An antibody Fv against a glucose-family PTS IIA component

The starting design was an antibody Fv modelled against the IIA component of a glucose-subfamily phosphotransferase system (PTS) from Bacillota. All the structures and binding outcomes below came from computation, and none was measured.

Target sequence, possibly one domain of the protein: MFGFGKKEKEIYAPVDGELIQINQVNDPVFSTKAMGEGFAIDPSNGKIFSPIKGTVTSIFPTKHAIGLVDKDGLEVLIHIGIDTVELAGEGFELLVAEGAKVKPSTPLVKVDLDYLAEKGKEATTMIVFPNLKEKKLSIHPGVVEAAATIGTLE

Starting Fv: VH: QVQLVQSGAEVKKPGASVKVSCRASGYTAQFSGDSWVRQAPGQGLEWMGWINHRSGETDYSQKLQGRVTMTTDTSTNTVYMELRTLQSDDTAVYYCARLEYSESRLRKSFYSDVWGQGTTVTVSS VL: DVVMTQSPLSLPVTLGQPASISCRSSQSRNSKRGDGLLNWFQQGPGQSPRRLIYKLSKRDSGVPDRFSGSGSGTDFTLKISRVEAEDVGVYYCMQVIEGKGTFGGGTKVEIK

Predicted complex (target, then binder):
């Protein structure tokens, strides 16, 4: 018997906002999927949660990007904003450290959305899967709330 | 600076296929994507498609969908573009171009757009 | 399909004078995501293309500040504030929409 006990992974919204397809992101590195398949959210607030249950594997020195891995080796990169590496860490407050275990209710970083806007940075937050291979991401654009299920990997 | 070296000129008959290679020297970027662009004699640039260097995922122009295949060989740092069922209007110079993105340099992001020298493909009977 | 229309097709200019090249995208409505994916390329005689402007208005490395890009929606402009002899060549806009690129038809810049 097939179909039951399928190993679909649930993916959760990391932040409140409007979920969009990755190919609609206003940055060619993301929109052409050079960083992998994924999705993005235009955030309505600045509290970023984990999109998966897993472990923090890396935090960029500039705090705008966080790498995660789940128990099965699925890699996830959270990239907060467009060109936000140029802020050199300003506007970001880390809430976790490398090695931390996380779940969808775990806050990772606080982002000062007003500061990003003042510096002319879009706050669009990308979630990408660099090692997705043949798995297929299923997500639905629209208004989402943090920690809600927003899609699956099959 | 990263350099892209393409395979040499090709002469093909209608109906044949051509496979052009593009090899990067000094590749170290965290993220990269490769575009292929062609230019028929006396004409403008035509985007053919894009390939993610790490995953091999592709996106092709609608015009060429079904005739073009792009692949990557990460062990040799090489991308291939194959165009099938060649017609005389496929005669062009074929360019590879690489967009590299890295945040490995603290507090800076780099977008690097590098072009190969071009490969002339002539389709004649 | 997206079509990018450039004007003029040919632009003879006097050294030291400004030049302006227009690019219009057929993707005409509701594209709040397209402006930062507009690029400008330059191709000198016998040369491979090179990128001048990416993300609408950002100059690539080594590009002189006499080049500027602007625009919004479907209408984009490349300006050269003072044309120099080395600026001779063909200029192409290119927009990425939903991961696919489209070049304009080109504008040939020549010195009078």
């Amino acid at each position: 018997m097939f179909g039951f006990g399928k190993k679909e992974k649930e993916i959760y919204a990391p932040v409140d906002g409007e979920l969009i397809q990755i190919n609609q992101v206003n940055d060619p590195v993301f929109s052409t999927k050079a960083m992998g398949e994924g999705f993005a959210i235009d955030p309505s607030n600045g509290k970023i949660f984990s999109p998966i249950k897993g472990t923090v594997t890396s935090i960029f020195p500039t705090k705008h990007a966080i790498g995660l891995v789940d128990k099965d080796g699925l890699e996830v990169l959270i990239h907060i904003g467009i060109d936000t590496v140029e802020l050199a860490g300003e506007g970001f407050e880390l809430l976790v450290a490398e090695g931390a275990k996380v779940k969808p209710s775990t806050p990772l970083v606080k982002v000062d959305l007003d500061y990003l806007a003042e510096k002319g940075k879009e706050a669009t937050t990308m979630i990408v899967f660099p090692n997705l291979k043949e798995k297929k991401l299923s997500i639905h654009p629209g208004v989402v709330e943090a920690a809600a299920t927003i899609g699956t990997l099959e | 600076q990263v350099q892209l070296v393409q395979s040499g000129a090709e002469v093909k008959k209608p109906g044949a296929s051509v496979k052009v290679s593009c090899r990067a020297s000094g590749y170290t970027a965290q993220f990269s994507g490769d575009s292929w662009v062609r230019q028929a004699p006396g004409q403008g640039l035509e985007w053919m498609g894009w390939i993610n260097h790490r995953s091999g995922e592709t996106d092709y122009s609608q015009k060429l969908q079904g005739r073009v295949t792009m692949t990557t060989d990460t062990s040799t740092n090489t991308v291939y573009m194959e165009l099938r069922t060649l017609q005389s209007d496929d005669t062009a110079v074929y360019y590879c171009a690489r967009l590299e993105y890295s945040e490995s340099r603290l507090r800076k992001s780099f977008y690097s757009d590098v072009w190969g020298q071009g490969t002339t493909v002539t389709v004649s009977s | 399909d997206v079509v990018m229309t450039q004007s003029p097709l040919s632009l003879p200019v006097t050294l030291g004078q400004p030049a302006s090249i227009s690019c219009r995208s057929s993707q005409s409505r509701n594209s709040k995501r397209g402006d930062g994916l507009l690029n400008w390329f330059q191709q000198g005689p016998g040369q491979s293309p090179r990128r001048l402007i990416y993300k609408l208005s950002k100059r690539d490395s080594g590009v002189p500040d006499r080049f500027s890009g602007s625009g919004s929606g479907t209408d984009f402009t490349l300006k050269i504030s003072r044309v120099e002899a080395e600026d001779v060549g063909v200029y192409y806009c290119m927009q990425v929409i939903e991961g696919k690129g489209t070049f304009g038809g080109g504008t040939k810049v020549e010195i009078k």

Heavy- and light-chain residues carry the prefixes H: and L:, and unprefixed residues belong to the target. Numbering runs sequentially along each chain, not by an antibody scheme.

Heavy CDR1 and CDR2 lay against the stretch from Thr32 to Met35. Heavy CDR3 covered Val29, and its H:Glu103 hydrogen-bonded to His64 and His79. The light chain met Asn23 and the loop around Asn26, while its CDR2 lysines formed salt bridges with Asp27, Asp83 and Glu86. Each mutant was built on, and compared with, the best design so far, called the parent.

Carrying H:R107G/L:E98N, the first mutant was predicted to attach more firmly, and it became the parent. In CDR3 of the light chain, L:Glu98 had rested against Asn23. The new asparagine hydrogen-bonded to it through the backbone, as did the neighbouring L:Gly99. Position H:107 only grazed the target before and after, and H:Leu106 left Pro61. The new bonds may have helped, but neither mutation was tested alone.

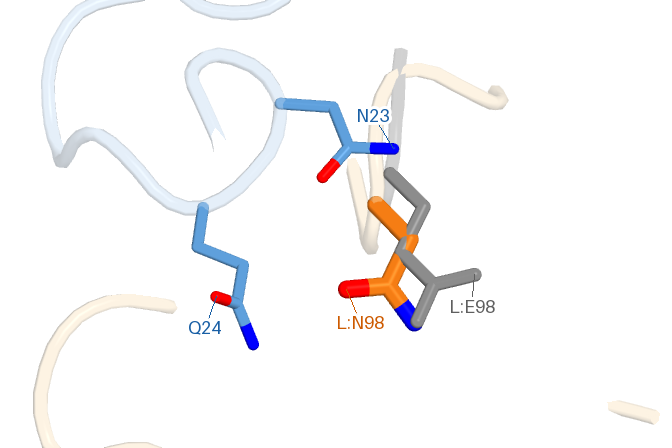
L:E98N beside Asn23 and Gln24, with the old side chain in gray, the new one in orange and target residues in blue. Throughout, dashed lines are the polar contacts of just the one model drawn; only those that persist from model to model count as bonds in the text.

The mutant L:K58R was classed as affinity-enhancing by the prediction and was carried forward. Arginine kept the lysine's salt bridges to Asp83 and Glu86, although it came near the like charge of Lys121 and L:Arg33 slipped off Ile20. Its broad guanidinium group probably suited the paired carboxylates better than a single amine.

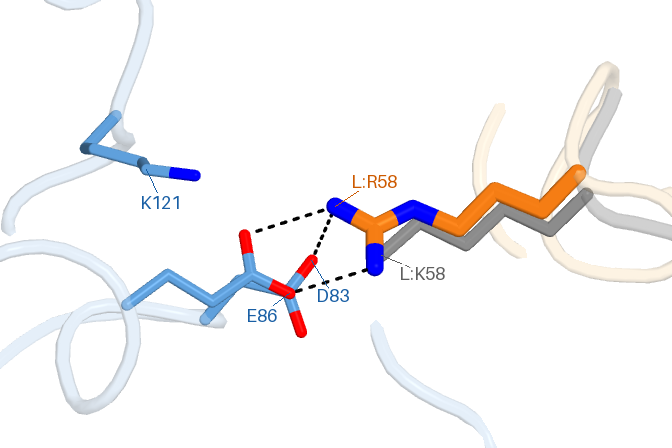
L:K58R with Asp83, Glu86 and Lys121.

With H:F31D, predicted binding got far worse, and the parent stayed. H:Phe31, in CDR1, had packed against Met35, whereas the aspartate mutant could not be placed on the target with confidence. A short, charged side chain was presumably a poor substitute for a ring beside a greasy methionine.

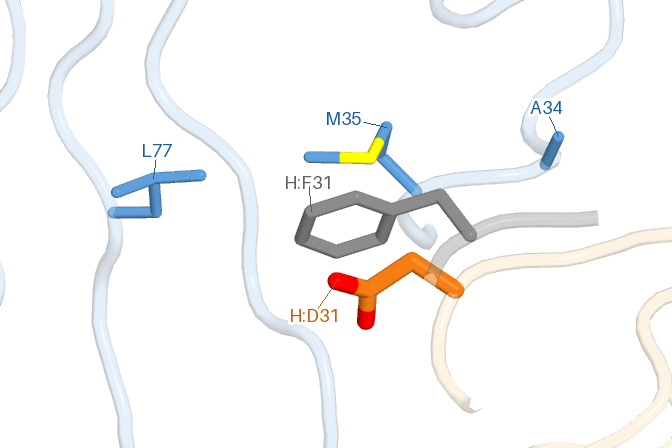
H:F31D near Ala34, Met35 and Leu77.

When H:F31Y/H:G33T was applied, computed binding went up, giving a new parent. Tyrosine kept the ring against Met35 and also covered Ala34. H:Gly33 had only brushed Ala34, but threonine packed on Thr32 and hydrogen-bonded to both its side chain and its backbone. H:Trp50 gained contact with Lys33, while H:Tyr101 left Met35. Together the mutations seemed to fit this stretch more closely.

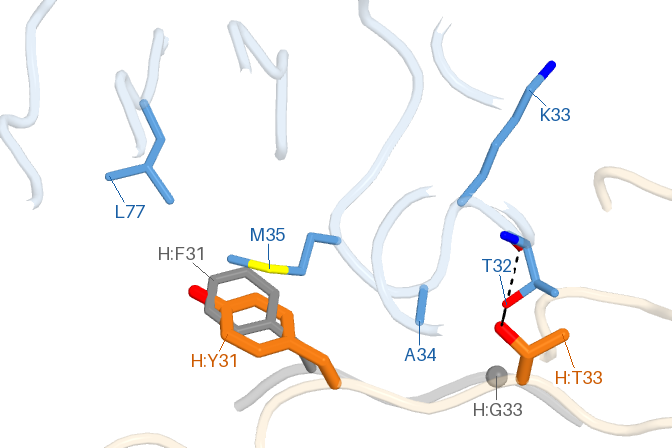
H:F31Y/H:G33T along Thr32, Lys33, Ala34 and Met35.

The prediction for H:Y101W/L:N98D suggested poorer binding, and the mutant was dropped. Tryptophan kept the tyrosine's contact with Val29 and added Met35, and aspartate preserved the backbone bond to Asn23. Elsewhere in heavy CDR3, however, H:Ser109 lost a hydrogen bond to Glu86 and H:Tyr111 lost one to Asp83. The larger ring may have nudged the loop, or the restored negative charge at L:98 may have been unwelcome.

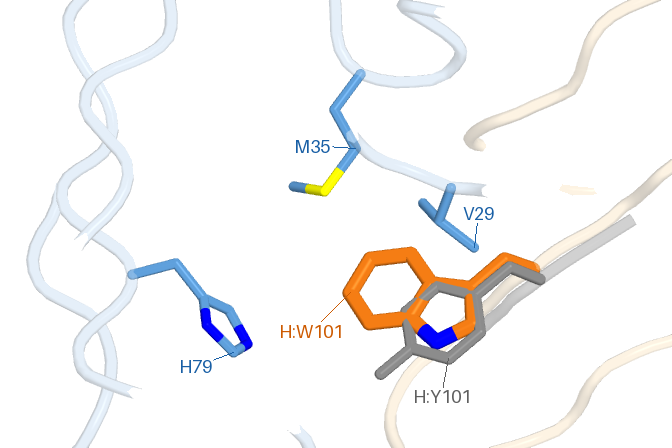
H:Y101W with Val29, Met35 and His79.

The mutant L:G99R behaved in the model as a severely compromised binder and was discarded. Glycine had made a backbone-to-backbone hydrogen bond with Asn23. Arginine replaced this with packing against Asn23 and Lys33, bringing two positive charges together. The lost bond and the repulsion probably outweighed the added contact.

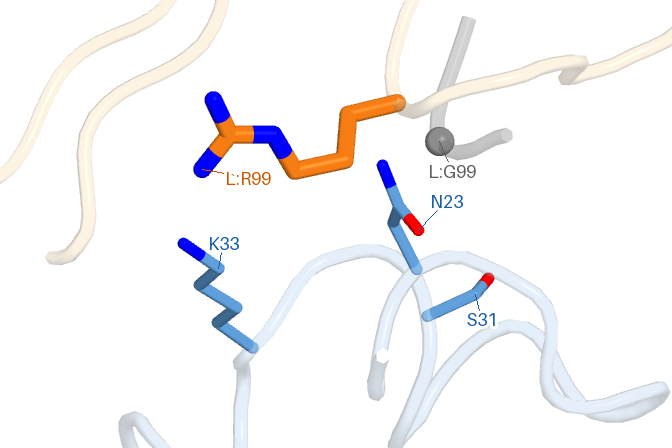
L:G99R among Asn23, Ser31 and Lys33.

Carrying H:Y31F/H:S32A/H:S109F/H:Y111F, the Fv was expected to attach far less firmly, so the parent stood. Every mutation removed a hydroxyl. H:Phe111 still lay on Val29 but could not make the tyrosine's bonds to Asp27 and Asp83, and H:Phe109 gave up the bond to Glu86. H:Phe31 held Ala34 but not Met35, and H:Ala32 had no lasting contact. Stripping several polar partners from the acidic patch was a plausible cause, though not an isolated one.

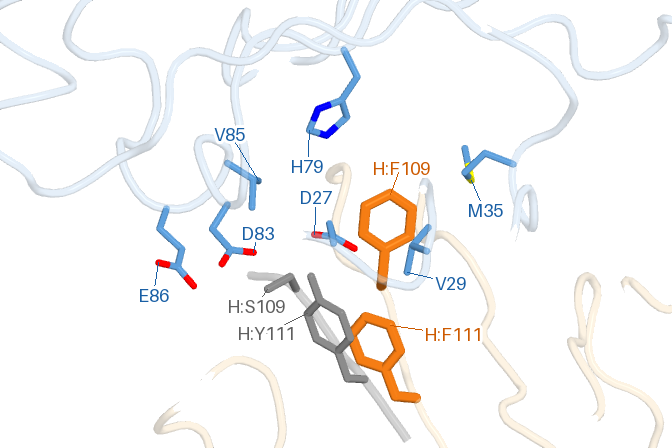
H:Y111F and H:S109F near Asp27, Val29, Asp83 and Glu86.

The mutant H:Y31S/H:S104P/L:R33K/L:K55E was predicted to be strongly affinity-reducing and was rejected. No reliable pose emerged. In the parent, H:Tyr31 had covered Ala34 and Met35, H:Ser104 had grazed Val85, L:Arg33 had paired with Asp42, and L:Lys55 had bridged Asp27 and Asp83. Losing the ring and putting glutamate opposite the aspartates were the likeliest faults.

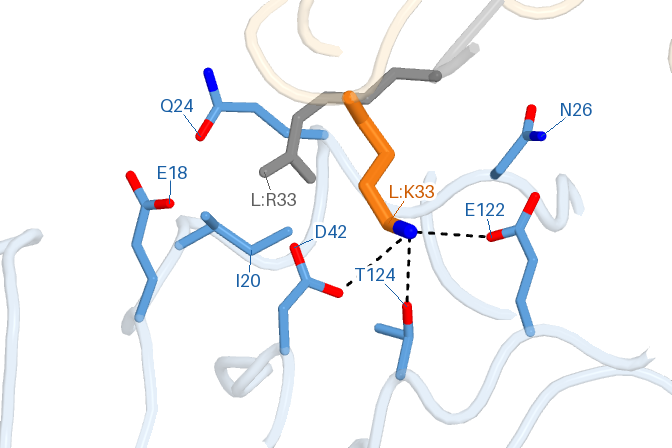
L:R33K with Ile20, Asp42 and Glu122 among the surrounding residues.

As for H:Y31F/H:T33P/H:K108D/L:K32Y, modelled binding got much worse, and the parent was kept. Proline at H:33 touched Ala34 but, lacking both a hydroxyl and a backbone NH, made none of the threonine's bonds to Thr32. H:Phe31 retained only Met35, and H:Trp50 left Lys33. The other two positions had little contact before or after, so a loosened hold on this stretch seemed the best explanation.

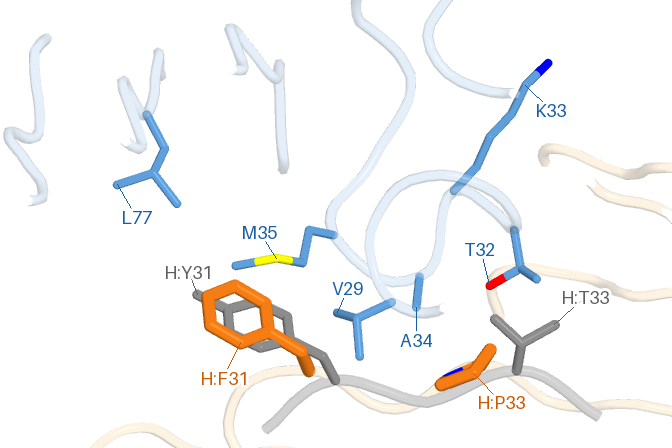
H:Y31F/H:T33P beside Thr32, Lys33, Ala34 and Met35.

When H:S109A was applied, predicted binding stayed about flat, and the parent was unchanged. Alanine lost the serine's hydrogen bond to Glu86 and only skimmed Val85. H:Tyr111 also lost its bond to Asp27, while H:Tyr101 gained Met35 and L:Lys55 packed on Asp83. The serine's bond thus appeared dispensable, and unlikely by itself to explain the earlier declines.

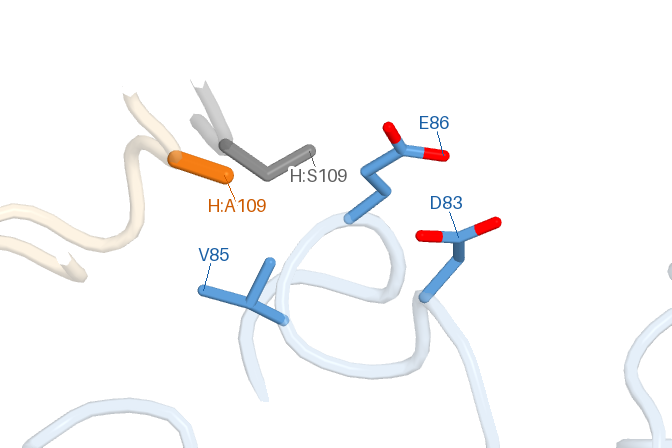
H:S109A near Asp83, Val85 and Glu86.

Modelling H:W50V/H:E57Q/H:Y111L/L:R58S suggested poorer binding, and it was set aside. Valine was too small to reproduce the tryptophan's packing on Thr32 and Lys33, and H:Gln57 lost the salt bridge to Lys33. H:Leu111 gave up the bonds to Asp27 and Asp83, and L:Ser58 no longer reached Asp83 or Glu86. A few contacts formed elsewhere, but with so many losses no single mutation could be blamed.

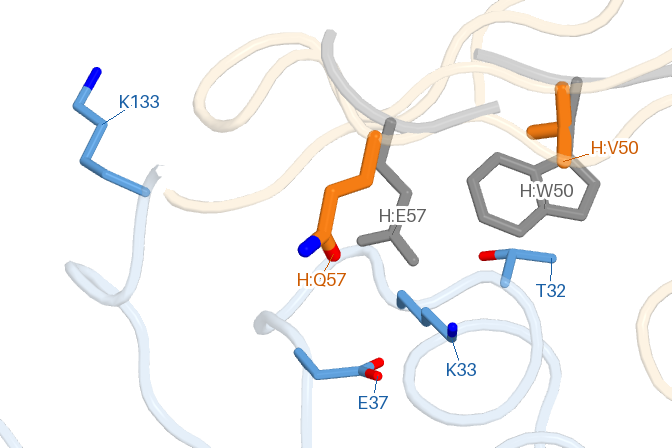
H:E57Q and H:W50V with Thr32, Lys33, Glu37 and Lys133.

The mutant H:R54K/H:E57D/L:S31R/L:V96M behaved as an improved binder in the model and became the parent. H:Asp57 still packed on Lys33, losing the salt bridge but also the glutamate's close approach to Glu37. Position H:54 had no stable contact either way, L:Arg31 and L:Met96 only brushed Gln24 and Thr32, respectively, and H:Tyr101 regained Met35. Relief of repulsion may have helped, but the contacts did not clearly explain the gain.

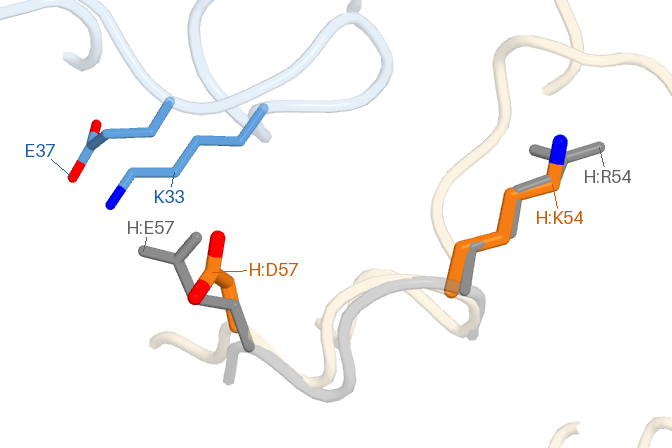
H:E57D and H:R54K near Lys33 and Glu37.

Carrying L:R33H/L:G36T, the Fv was predicted to attach about as firmly as the parent, which was retained. In light CDR1, L:Arg33 had formed a salt bridge with Asp42 and a backbone bond to Asn26, whereas histidine simply packed on Asp42. Threonine at L:36 lost the glycine's faint touch on Asn26. That salt bridge apparently contributed little, or the new packing made up for it.

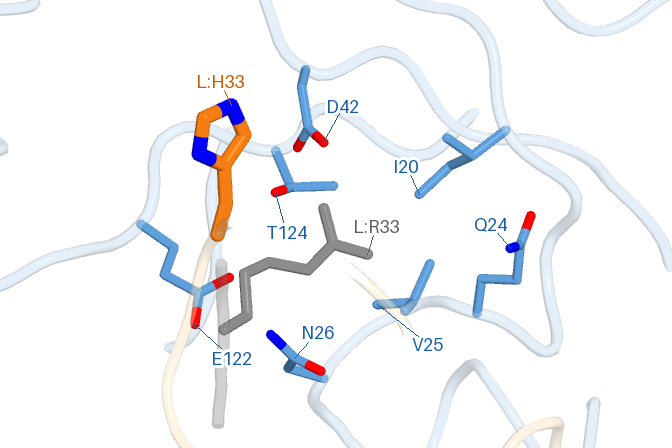
L:R33H with Gln24, Asn26, Asp42 and Glu122.

The mutant H:Q30P/H:H53P/H:Y111R/L:G34N was computed to be affinity-enhancing and was adopted as the parent. H:Arg111 traded the tyrosine's hydrogen bonds to Asp27 and Asp83 for salt bridges, giving up the packing on Val29, and H:Ser109 released Glu86. The other three new residues made no lasting contact. A cation at the acidic patch was the most visible advantage, although the prolines could also have helped by stiffening their loops.

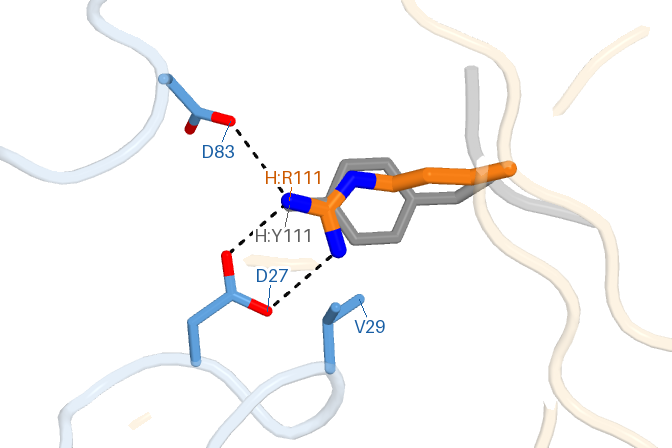
H:Y111R with Asp27, Val29 and Asp83.

With H:R105D/L:R33A/L:L37F/L:N98S, expected binding got far worse, and the parent remained. H:Arg105 had bonded to the backbone of Ile59, packed on Pro61 and paired with the target's Glu98; aspartate did none of this. L:Ala33 lost the salt bridge that arginine had by then formed with Glu122, and L:Ser98 lost the bond to Asn23. L:Phe37 added Val25 to the leucine's contacts with Asn26, Asp27 and Pro28. The whole pose shifted and H:Thr33 lost bonds too, so the damage could not be traced to one site.

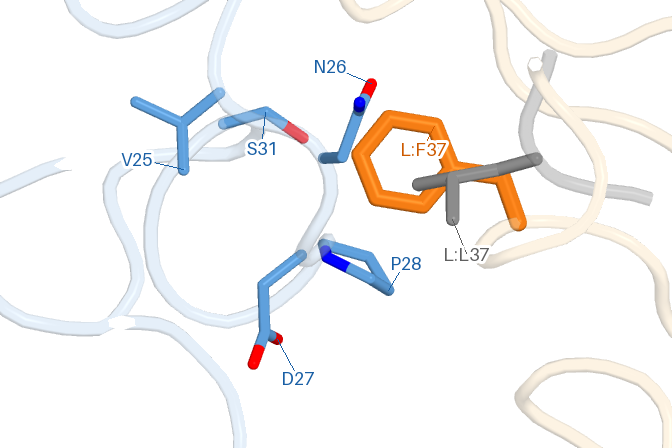
L:L37F against Val25, Asn26, Asp27 and Pro28.

When L:G36N was applied, computed binding stayed roughly level, and the mutation was not kept. Glycine had only just reached Asn26, and asparagine made no persistent contact. As with the earlier threonine, this position seemed to tolerate a small polar side chain without profiting from it.

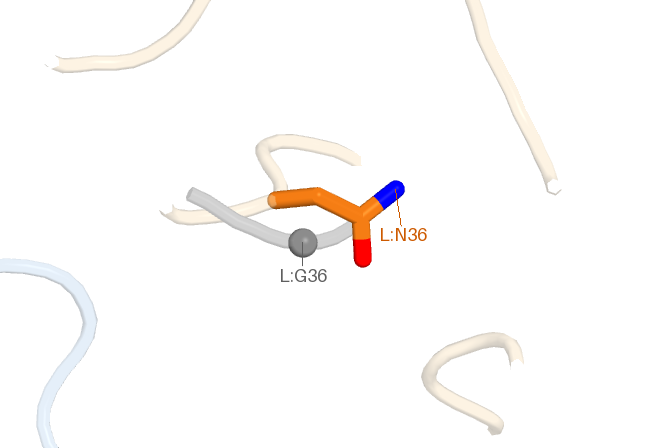
L:G36N, with no target residue close enough to be drawn.

The prediction for H:W50Q/H:N52R/L:R33Y/L:R58S suggested much poorer binding, and the parent was kept. H:Gln50 held Thr32 but not Lys33, and H:Arg52 packed on Lys33 instead of bonding to its backbone. L:Tyr33 lay against Asp42 and Glu122 without a salt bridge, and L:Ser58 again lost Asp83 and Glu86. The backbone bonds to Asn23 also vanished. New hydrogen bonds from light CDR1 evidently did not offset these combined losses.

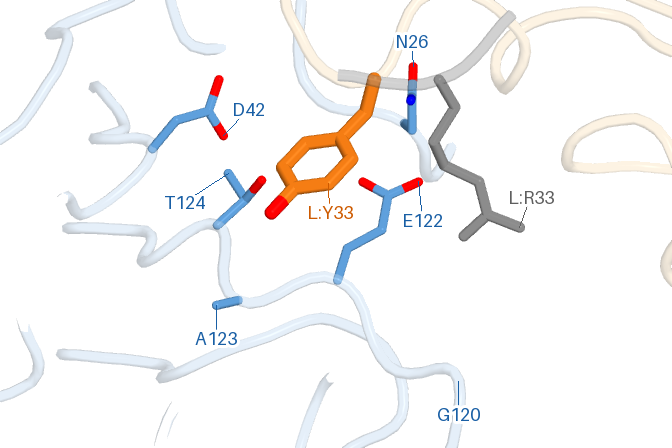
L:R33Y with Asn26, Asp42, Glu122 and Thr124.

The best design overall was therefore the parent established by H:Q30P/H:H53P/H:Y111R/L:G34N, which also carried H:F31Y/H:G33T/H:R54K/H:E57D/H:R107G and L:S31R/L:K58R/L:V96M/L:E98N. It was predicted to bind far better than the start, with a confidently modelled interface.

Final Fv: VH: QVQLVQSGAEVKKPGASVKVSCRASGYTAPYSTDSWVRQAPGQGLEWMGWINPKSGDTDYSQKLQGRVTMTTDTSTNTVYMELRTLQSDDTAVYYCARLEYSESRLGKSFRSDVWGQGTTVTVSS VL: DVVMTQSPLSLPVTLGQPASISCRSSQSRNRKRNDGLLNWFQQGPGQSPRRLIYKLSRRDSGVPDRFSGSGSGTDFTLKISRVEAEDVGVYYCMQMINGKGTFGGGTKVEIK

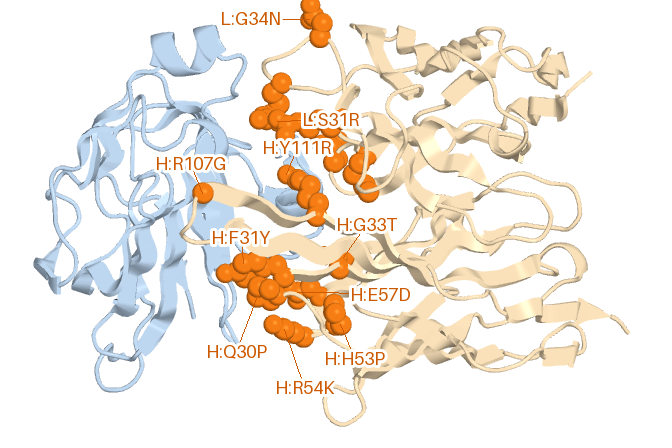
The final complex, with the target in pale blue, the binder in pale orange and side chains that differ from the start as orange spheres.

The predictions favored positive side chains facing the acidic patch of Asp27, Asp83 and Glu86: arginine at H:111 and L:58, and lysine at L:55. Along Thr32 to Met35, they favored an aromatic ring at H:31, threonine at H:33, tryptophan at H:50 and asparagine at H:52. At Asn23, they favored backbone hydrogen bonding from L:Asn98 and L:Gly99. The evidence was cleanest at H:31, L:58 and L:99, which were mutated singly.

The best design also kept H:Leu99, H:Tyr101 and L:Leu37 around Pro28 and Val29, H:Glu103 at His64 and His79, and H:Arg105 at the target's Glu98, though their separate worth was untested. H:109, L:33 and L:36 tolerated some substitutions. The predictions argued against aspartate beside Met35 and arginine at L:99 next to Lys33. Less directly, they argued against shrinking H:Trp50, putting proline at H:33, and offering the acidic patch nonpolar or negative side chains in place of its main partners.